Scientist: The target is a contact-dependent growth inhibition system immunity protein from Cupriavidus.

Target sequence: MDETRYTELSHFLGIYFGQDYDLWGQNAEELIRAYICESDATMWKSMLLEIEAFRKNHVADLDAAFQREFDCAIDLTVWGFTIESFLEEVQRHLKEAI

Starting minibinder: RTIDRILKQIKRIVEEIEEIIEEMIKDDSNSDDRKKLEKKFKRYLELFFYLLRILFKKLEKRLQ

This is the structural model for those sequences.
Amino acid sequence: MDETRYTELSHFLGIYFGQDYDLWGQNAEELIRAYICESDATMWKSMLLEIEAFRKNHVADLDAAFQREFDCAIDLTVWGFTIESFLEEVQRHLKEAI
Amino acid sequence: RTIDRILKQIKRIVEEIEEIIEEMIKDDSNSDDRKKLEKKFKRYLELFFYLLRILFKKLEKRLQ
Repeated sequence: MDETRYTELSHFLGIYFGQDYDLWGQNAEELIRAYICESDATMWKSMLLEIEAFRKNHVADLDAAFQREFDCAIDLTVWGFTIESFLEEVQRHLKEAI
Repeated sequence: RTIDRILKQIKRIVEEIEEIIEEMIKDDSNSDDRKKLEKKFKRYLELFFYLLRILFKKLEKRLQ
């Protein structure tokens, strides 16, 4: 897969779930809402499509592919998520914003 | 406040970019370590421009 295929998702994770995540919030809900607040519906639709494609392309290796493809500085398991449940939570927020 | 957050993150990313550039100046070989630095540089540069785009959107709204 071309790494540029997941550009919006990469930016989302690098900015809001990166090393400086605490500038934006203290939990996943706050970070996701910060992204939505600072973006627009075109970006939300693009990210939703990217998440759907990523999950479809990596049914068998989701966790490994996520760690390989993205710079998520947060250990999401400490926050109570699997990679799958995290992506589902992001999708839920995006669908509600649209 | 949001503008303050964007500016602070830009400052931190610029600091990371400066460190990467310093490492690249020290190592001008075409090694695997140099290629990793170049990939990291490109990635941080993309995050920098993304933050600039958000910043300009916020400033444009204030000018209206």

Colleague: All structures and effects here are computational predictions, unconfirmed by experiment.

Scientist: What does the binder edit E16T do?

Colleague: It is expected to enhance affinity. On the binder's first helix, E16 only grazes target Q19, whereas threonine hydrogen-bonds to it, plausibly because its short side chain holds a hydroxyl in place. Binder R43 also trades packing against target D71 for a hydrogen bond to the target's E69 backbone. This candidate becomes the parent, the design that edits build on.

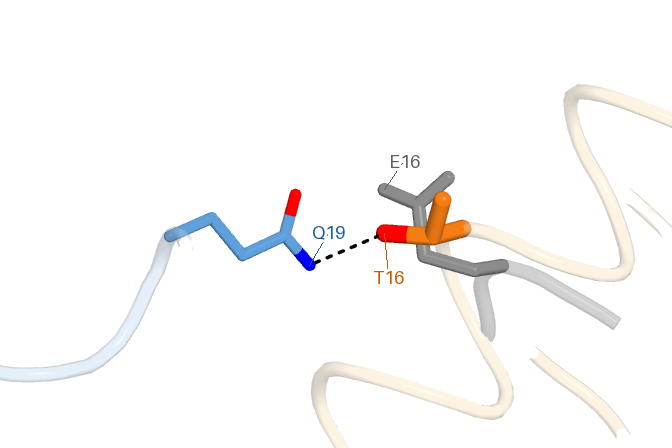
E16T beside target Q19, with the old side chain gray, the new one orange and target residues blue. Each close-up shows one of several predicted models, with close polar atoms joined by dashes; the text counts only contacts that most of the models share.

Scientist: And I6L+Y44L?

Colleague: Predicted affinity falls sharply, so the parent stays. Either residue at first-helix position 6 rests against target W24. On the second helix, Y44 touches and hydrogen-bonds to target Q19, while leucine, lacking a hydroxyl, makes no lasting contact. That loss may matter, but the edits aren't separated.

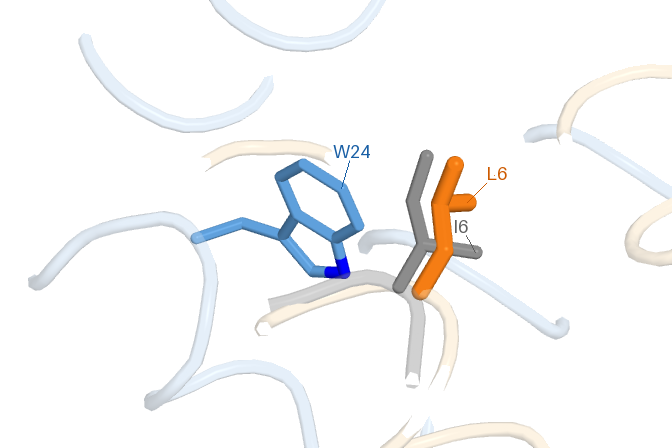
I6L beside target W24.

Scientist: How does T2L+T16K fare?

Colleague: It is predicted to bind much worse and is dropped. Leucine keeps T2's contacts with target W24 and E38, but lysine gives up the hydrogen bond to target Q19, and binder R5 loses its packing against W24. Position 16 may suit a short side chain, though either edit could be responsible.

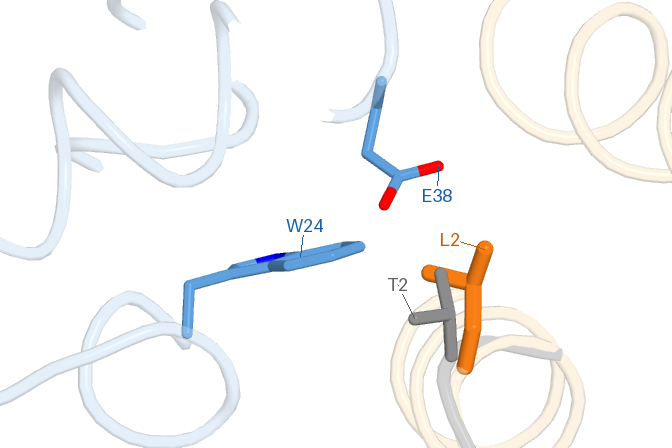
T2L with target W24 and E38.

Scientist: What about Y50K?

Colleague: Predicted affinity drops steeply, and the parent stands. On the second helix, Y50 lies against target H11, I15 and M43. With lysine, the binder cannot be placed reliably. A flexible, charged chain is probably a poor substitute for a ring on this largely nonpolar patch.

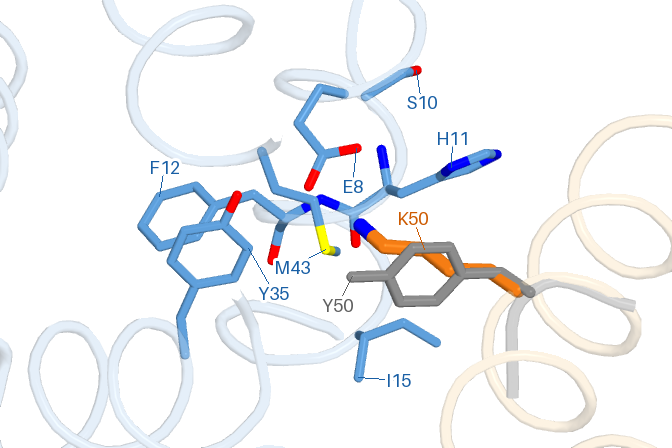
Y50K laid onto the parent's pose, near target H11, I15, Y35 and M43.

Scientist: What happens with L47Y+K58A?

Colleague: The pair is expected to reduce affinity and isn't kept. The binder sits differently: second-helix position 47 leaves target H11, G14 and I15 for M43, and alanine at 58 touches target W24 in place of lysine's salt bridge to target E38. Added bulk, the lost charge or both could drive the shift.

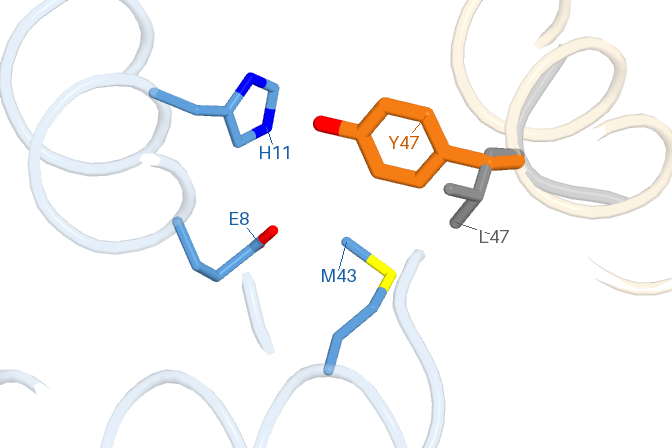
L47Y with target E8, H11 and M43, the old binder laid onto the new pose.

Scientist: And R43N?

Colleague: Predicted affinity is essentially unchanged, so the parent remains. Arginine reaches from the second helix to the target's E69 backbone, while the shorter asparagine only brushes target E3 and D71. That hydrogen bond seems dispensable, though a new one between binder T2 and target E38 may compensate.

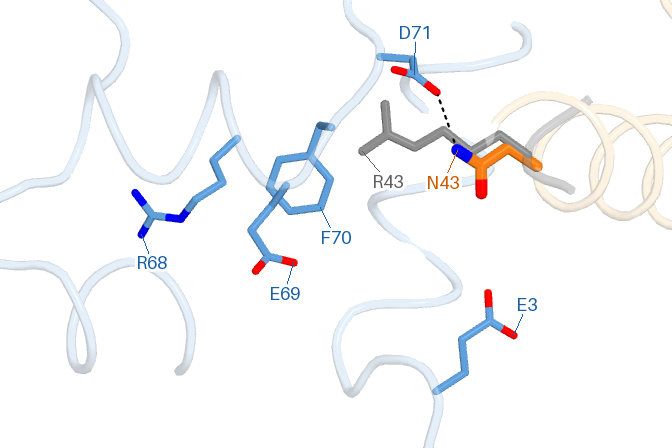
R43N near target E3, E69 and D71.

Scientist: What comes of R12K+L47P?

Colleague: This candidate is predicted to bind far worse and is discarded. In the parent, first-helix R12 forms salt bridges with target D20 and D22, and L47 covers target H11, G14 and I15. The candidate has no dependable placement. I suspect proline, which disrupts helices, since lysine preserves the charge.

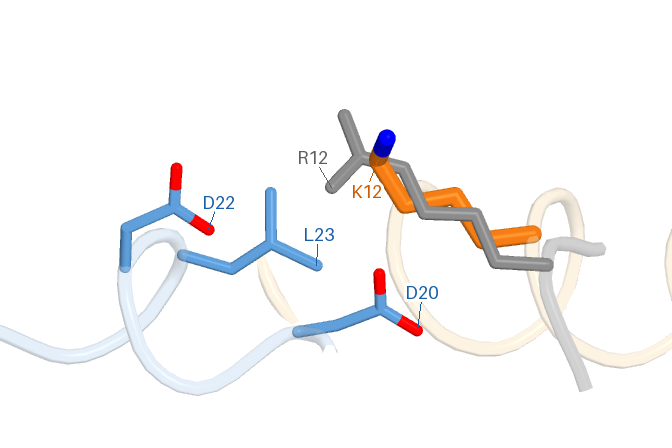
R12K with target D20, D22 and L23.

Scientist: How about E46S+K61R?

Colleague: Predicted affinity rises, making this the new parent. On the second helix, E46 sits near target E3, another negative charge. Serine removes that likely repulsion and hydrogen-bonds to target H11. Neither residue at 61 holds a target contact, so serine is the likelier contributor, although it isn't tested alone.

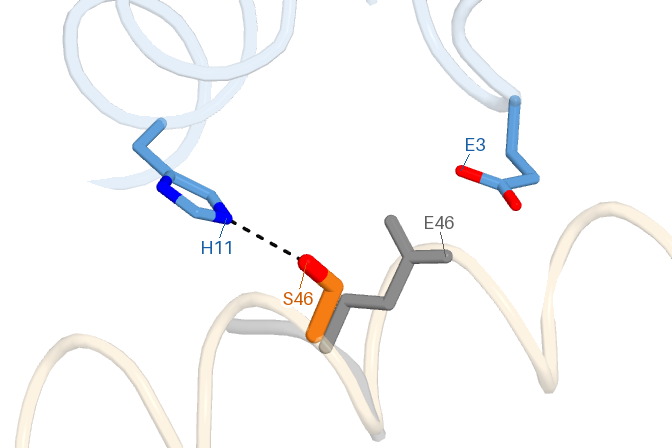
E46S with target E3 and H11.

Scientist: What does R5M+Y44L do?

Colleague: It is expected to reduce affinity greatly, so neither edit is kept. First-helix R5 hydrogen-bonds to the backbone of target L23 and leans on target W24. Methionine touches both but cannot donate that bond. Y44, now only skimming target Q19 and D71, becomes a leucine with no steady contact. Both candidates containing Y44L suffer, but each carries another edit.

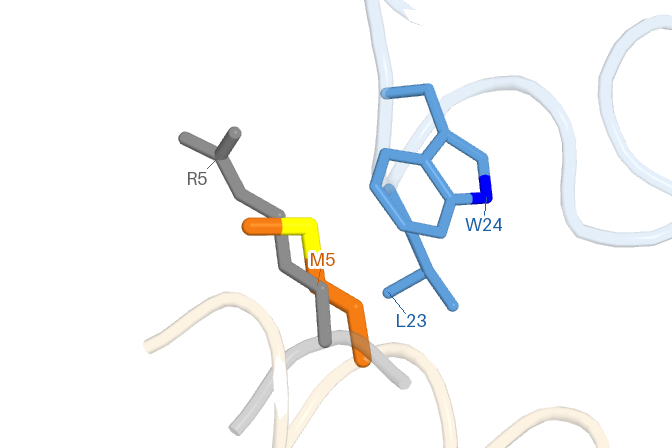
R5M with target L23 and W24.

Scientist: And Q9Y?

Colleague: Predicted affinity falls a long way, and the parent is retained. From the first helix, Q9 hydrogen-bonds to target W24 and the I15 backbone while touching I15, D20 and L23. Tyrosine bonds to the target's G14 and I15 backbone but loses L23 and W24, and binder T2 also leaves W24. The ring may be too large here.

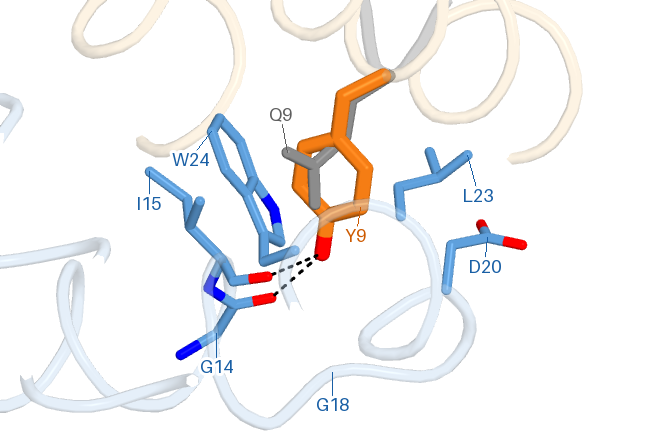
Q9Y among target G14, I15, D20, L23 and W24.

Scientist: What about Y44D+Y50W?

Colleague: The combination is predicted to bind much worse and is set aside. Tryptophan keeps Y50's contacts and adds target Y16 and Y35, but aspartate puts a negative charge near target D71. Repulsion could outweigh the extra packing, or the larger ring could fit poorly.

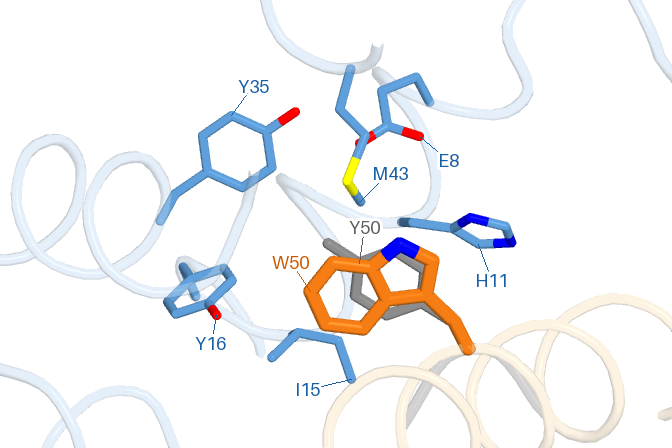
Y50W with target H11, I15, Y16, Y35 and M43.

Scientist: How does K8E fare?

Colleague: Predicted affinity holds about level, and the parent stays. Both residues lie against target L23 from the first helix, suggesting that the carbon stem matters more than the charge. Binder R5 loses its hydrogen bond to the L23 backbone, while binder R12 gains contact with L23.

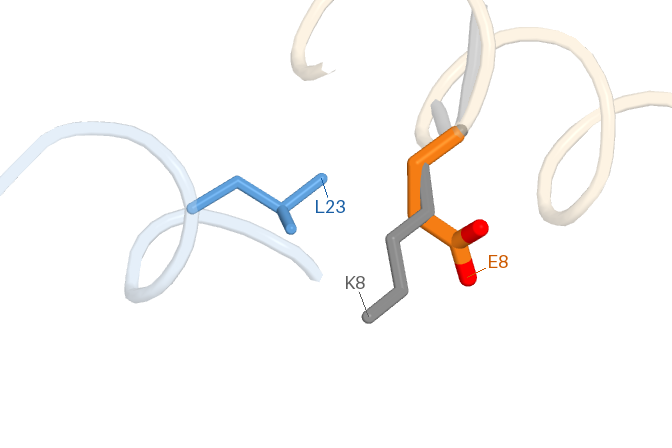
K8E beside target L23.

Scientist: And L51F?

Colleague: A large fall in predicted affinity rules it out. L51, on the second helix, nestles against target I15, and phenylalanine leaves the binder's placement uncertain. Both are hydrophobic, so the rigid, larger ring presumably doesn't fit.

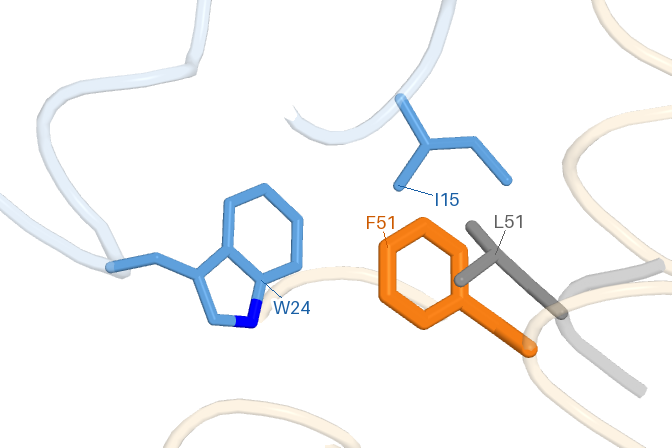
L51F near target I15 and W24.

Scientist: What does S46K do?

Colleague: It is expected to reduce affinity, so serine stays. Lysine forms a salt bridge with target E3 but gives up the hydrogen bond to target H11. Since glutamate also appears in a lower-ranked design, I infer that a small polar residue suits this spot better than either charge.

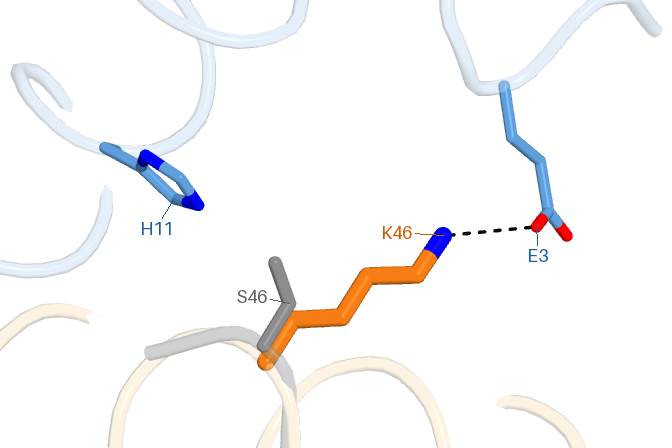
S46K with target E3 and H11.

Scientist: And R12K alone?

Colleague: It is predicted to bind about as well as the parent, which is kept. Lysine preserves both the packing and the salt bridge with target D20, so either positive residue seems to serve. That points to proline as the main problem in R12K+L47P.

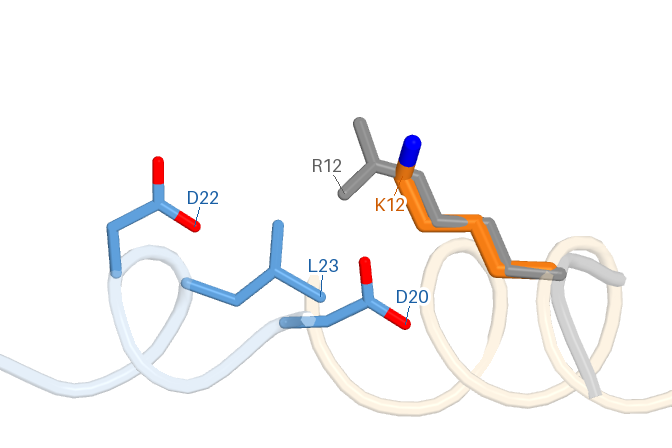
R12K near target D20, D22 and L23.

Scientist: What happens with Q9N+L47F?

Colleague: Predicted affinity hardly moves, and the parent is unchanged. Asparagine keeps target L23 and the hydrogen bond to W24, but loses I15 and D20. Phenylalanine covers target H11, G14 and I15 as leucine does, and binder R12 gains a salt bridge with target D22. The edits may each be tolerated or may offset one another.

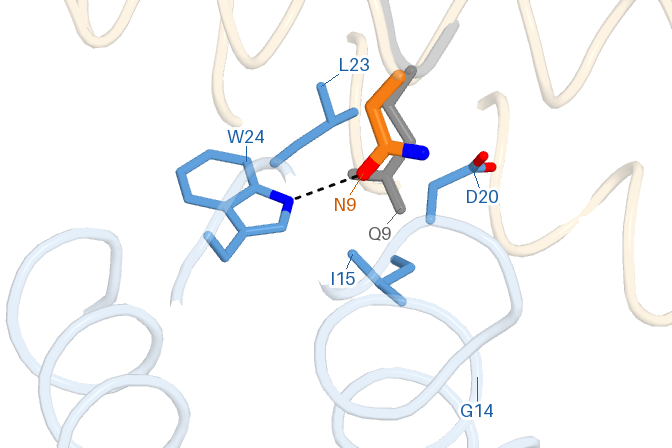
Q9N among target I15, D20, L23 and W24.

Scientist: How about L47H?

Colleague: No appreciable change in affinity is expected, so leucine stays. Histidine keeps leucine's contacts, adds target S10 and hydrogen-bonds to target D71. Meanwhile, binder T2 slips from target E38 and binder Q9 from target D20, perhaps cancelling the gain.

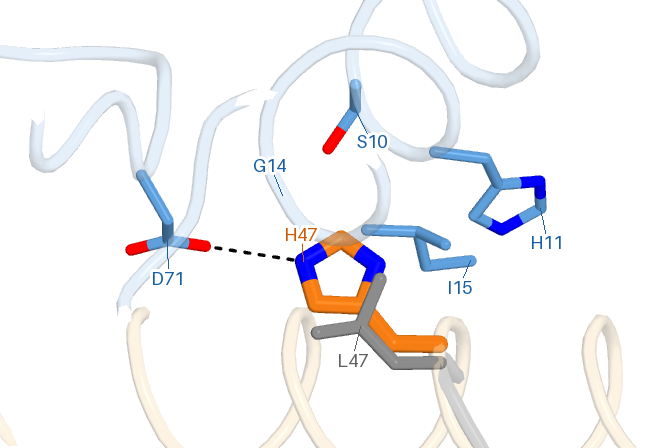
L47H with target S10, H11, G14, I15 and D71.

Scientist: Which design is best overall?

Colleague: The one carrying E16T+E46S+K61R. It is predicted to bind better than the starting design, with a confidently modelled interface.

Its sequence: RTIDRILKQIKRIVETIEEIIEEMIKDDSNSDDRKKLEKKFKRYLSLFFYLLRILFKKLERRLQ

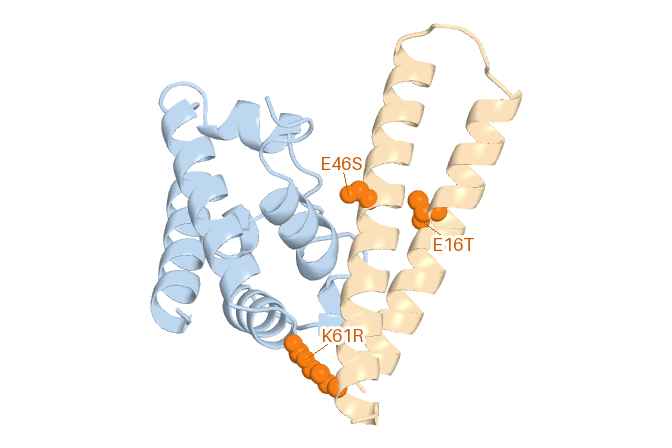
The final complex, with the target pale blue, the binder pale orange and side chains that differ from the start as orange spheres.

Scientist: So what does this target want from a binder?

Colleague: The predictions favor a close fit around target H11, I15, L23 and W24. On the binder's second helix, that means tyrosine at 50 and leucine at 51. Position 47 accepts leucine or histidine, and phenylalanine alongside Q9N. On the first helix, T2, R5 and I6 surround target W24, while position 9 favors a modest-sized amide that hydrogen-bonds to it.

Around that core, they favor short hydroxyl side chains at binder 16 and 46, facing target Q19 and H11, and a positive residue at 12 for target D20. Binder K57 and K58 pair with target D40 and E38, though neither is tested alone. Positions 8 and 43 look more forgiving.

They disfavor tyrosine at binder 9, phenylalanine at 51, lysine at 46 or 50, and probably proline at 47. Keeping Y44 is prudent, since every candidate replacing it fares much worse, though always with a second edit. Added contacts alone don't ensure higher predicted affinity, especially when they displace existing ones.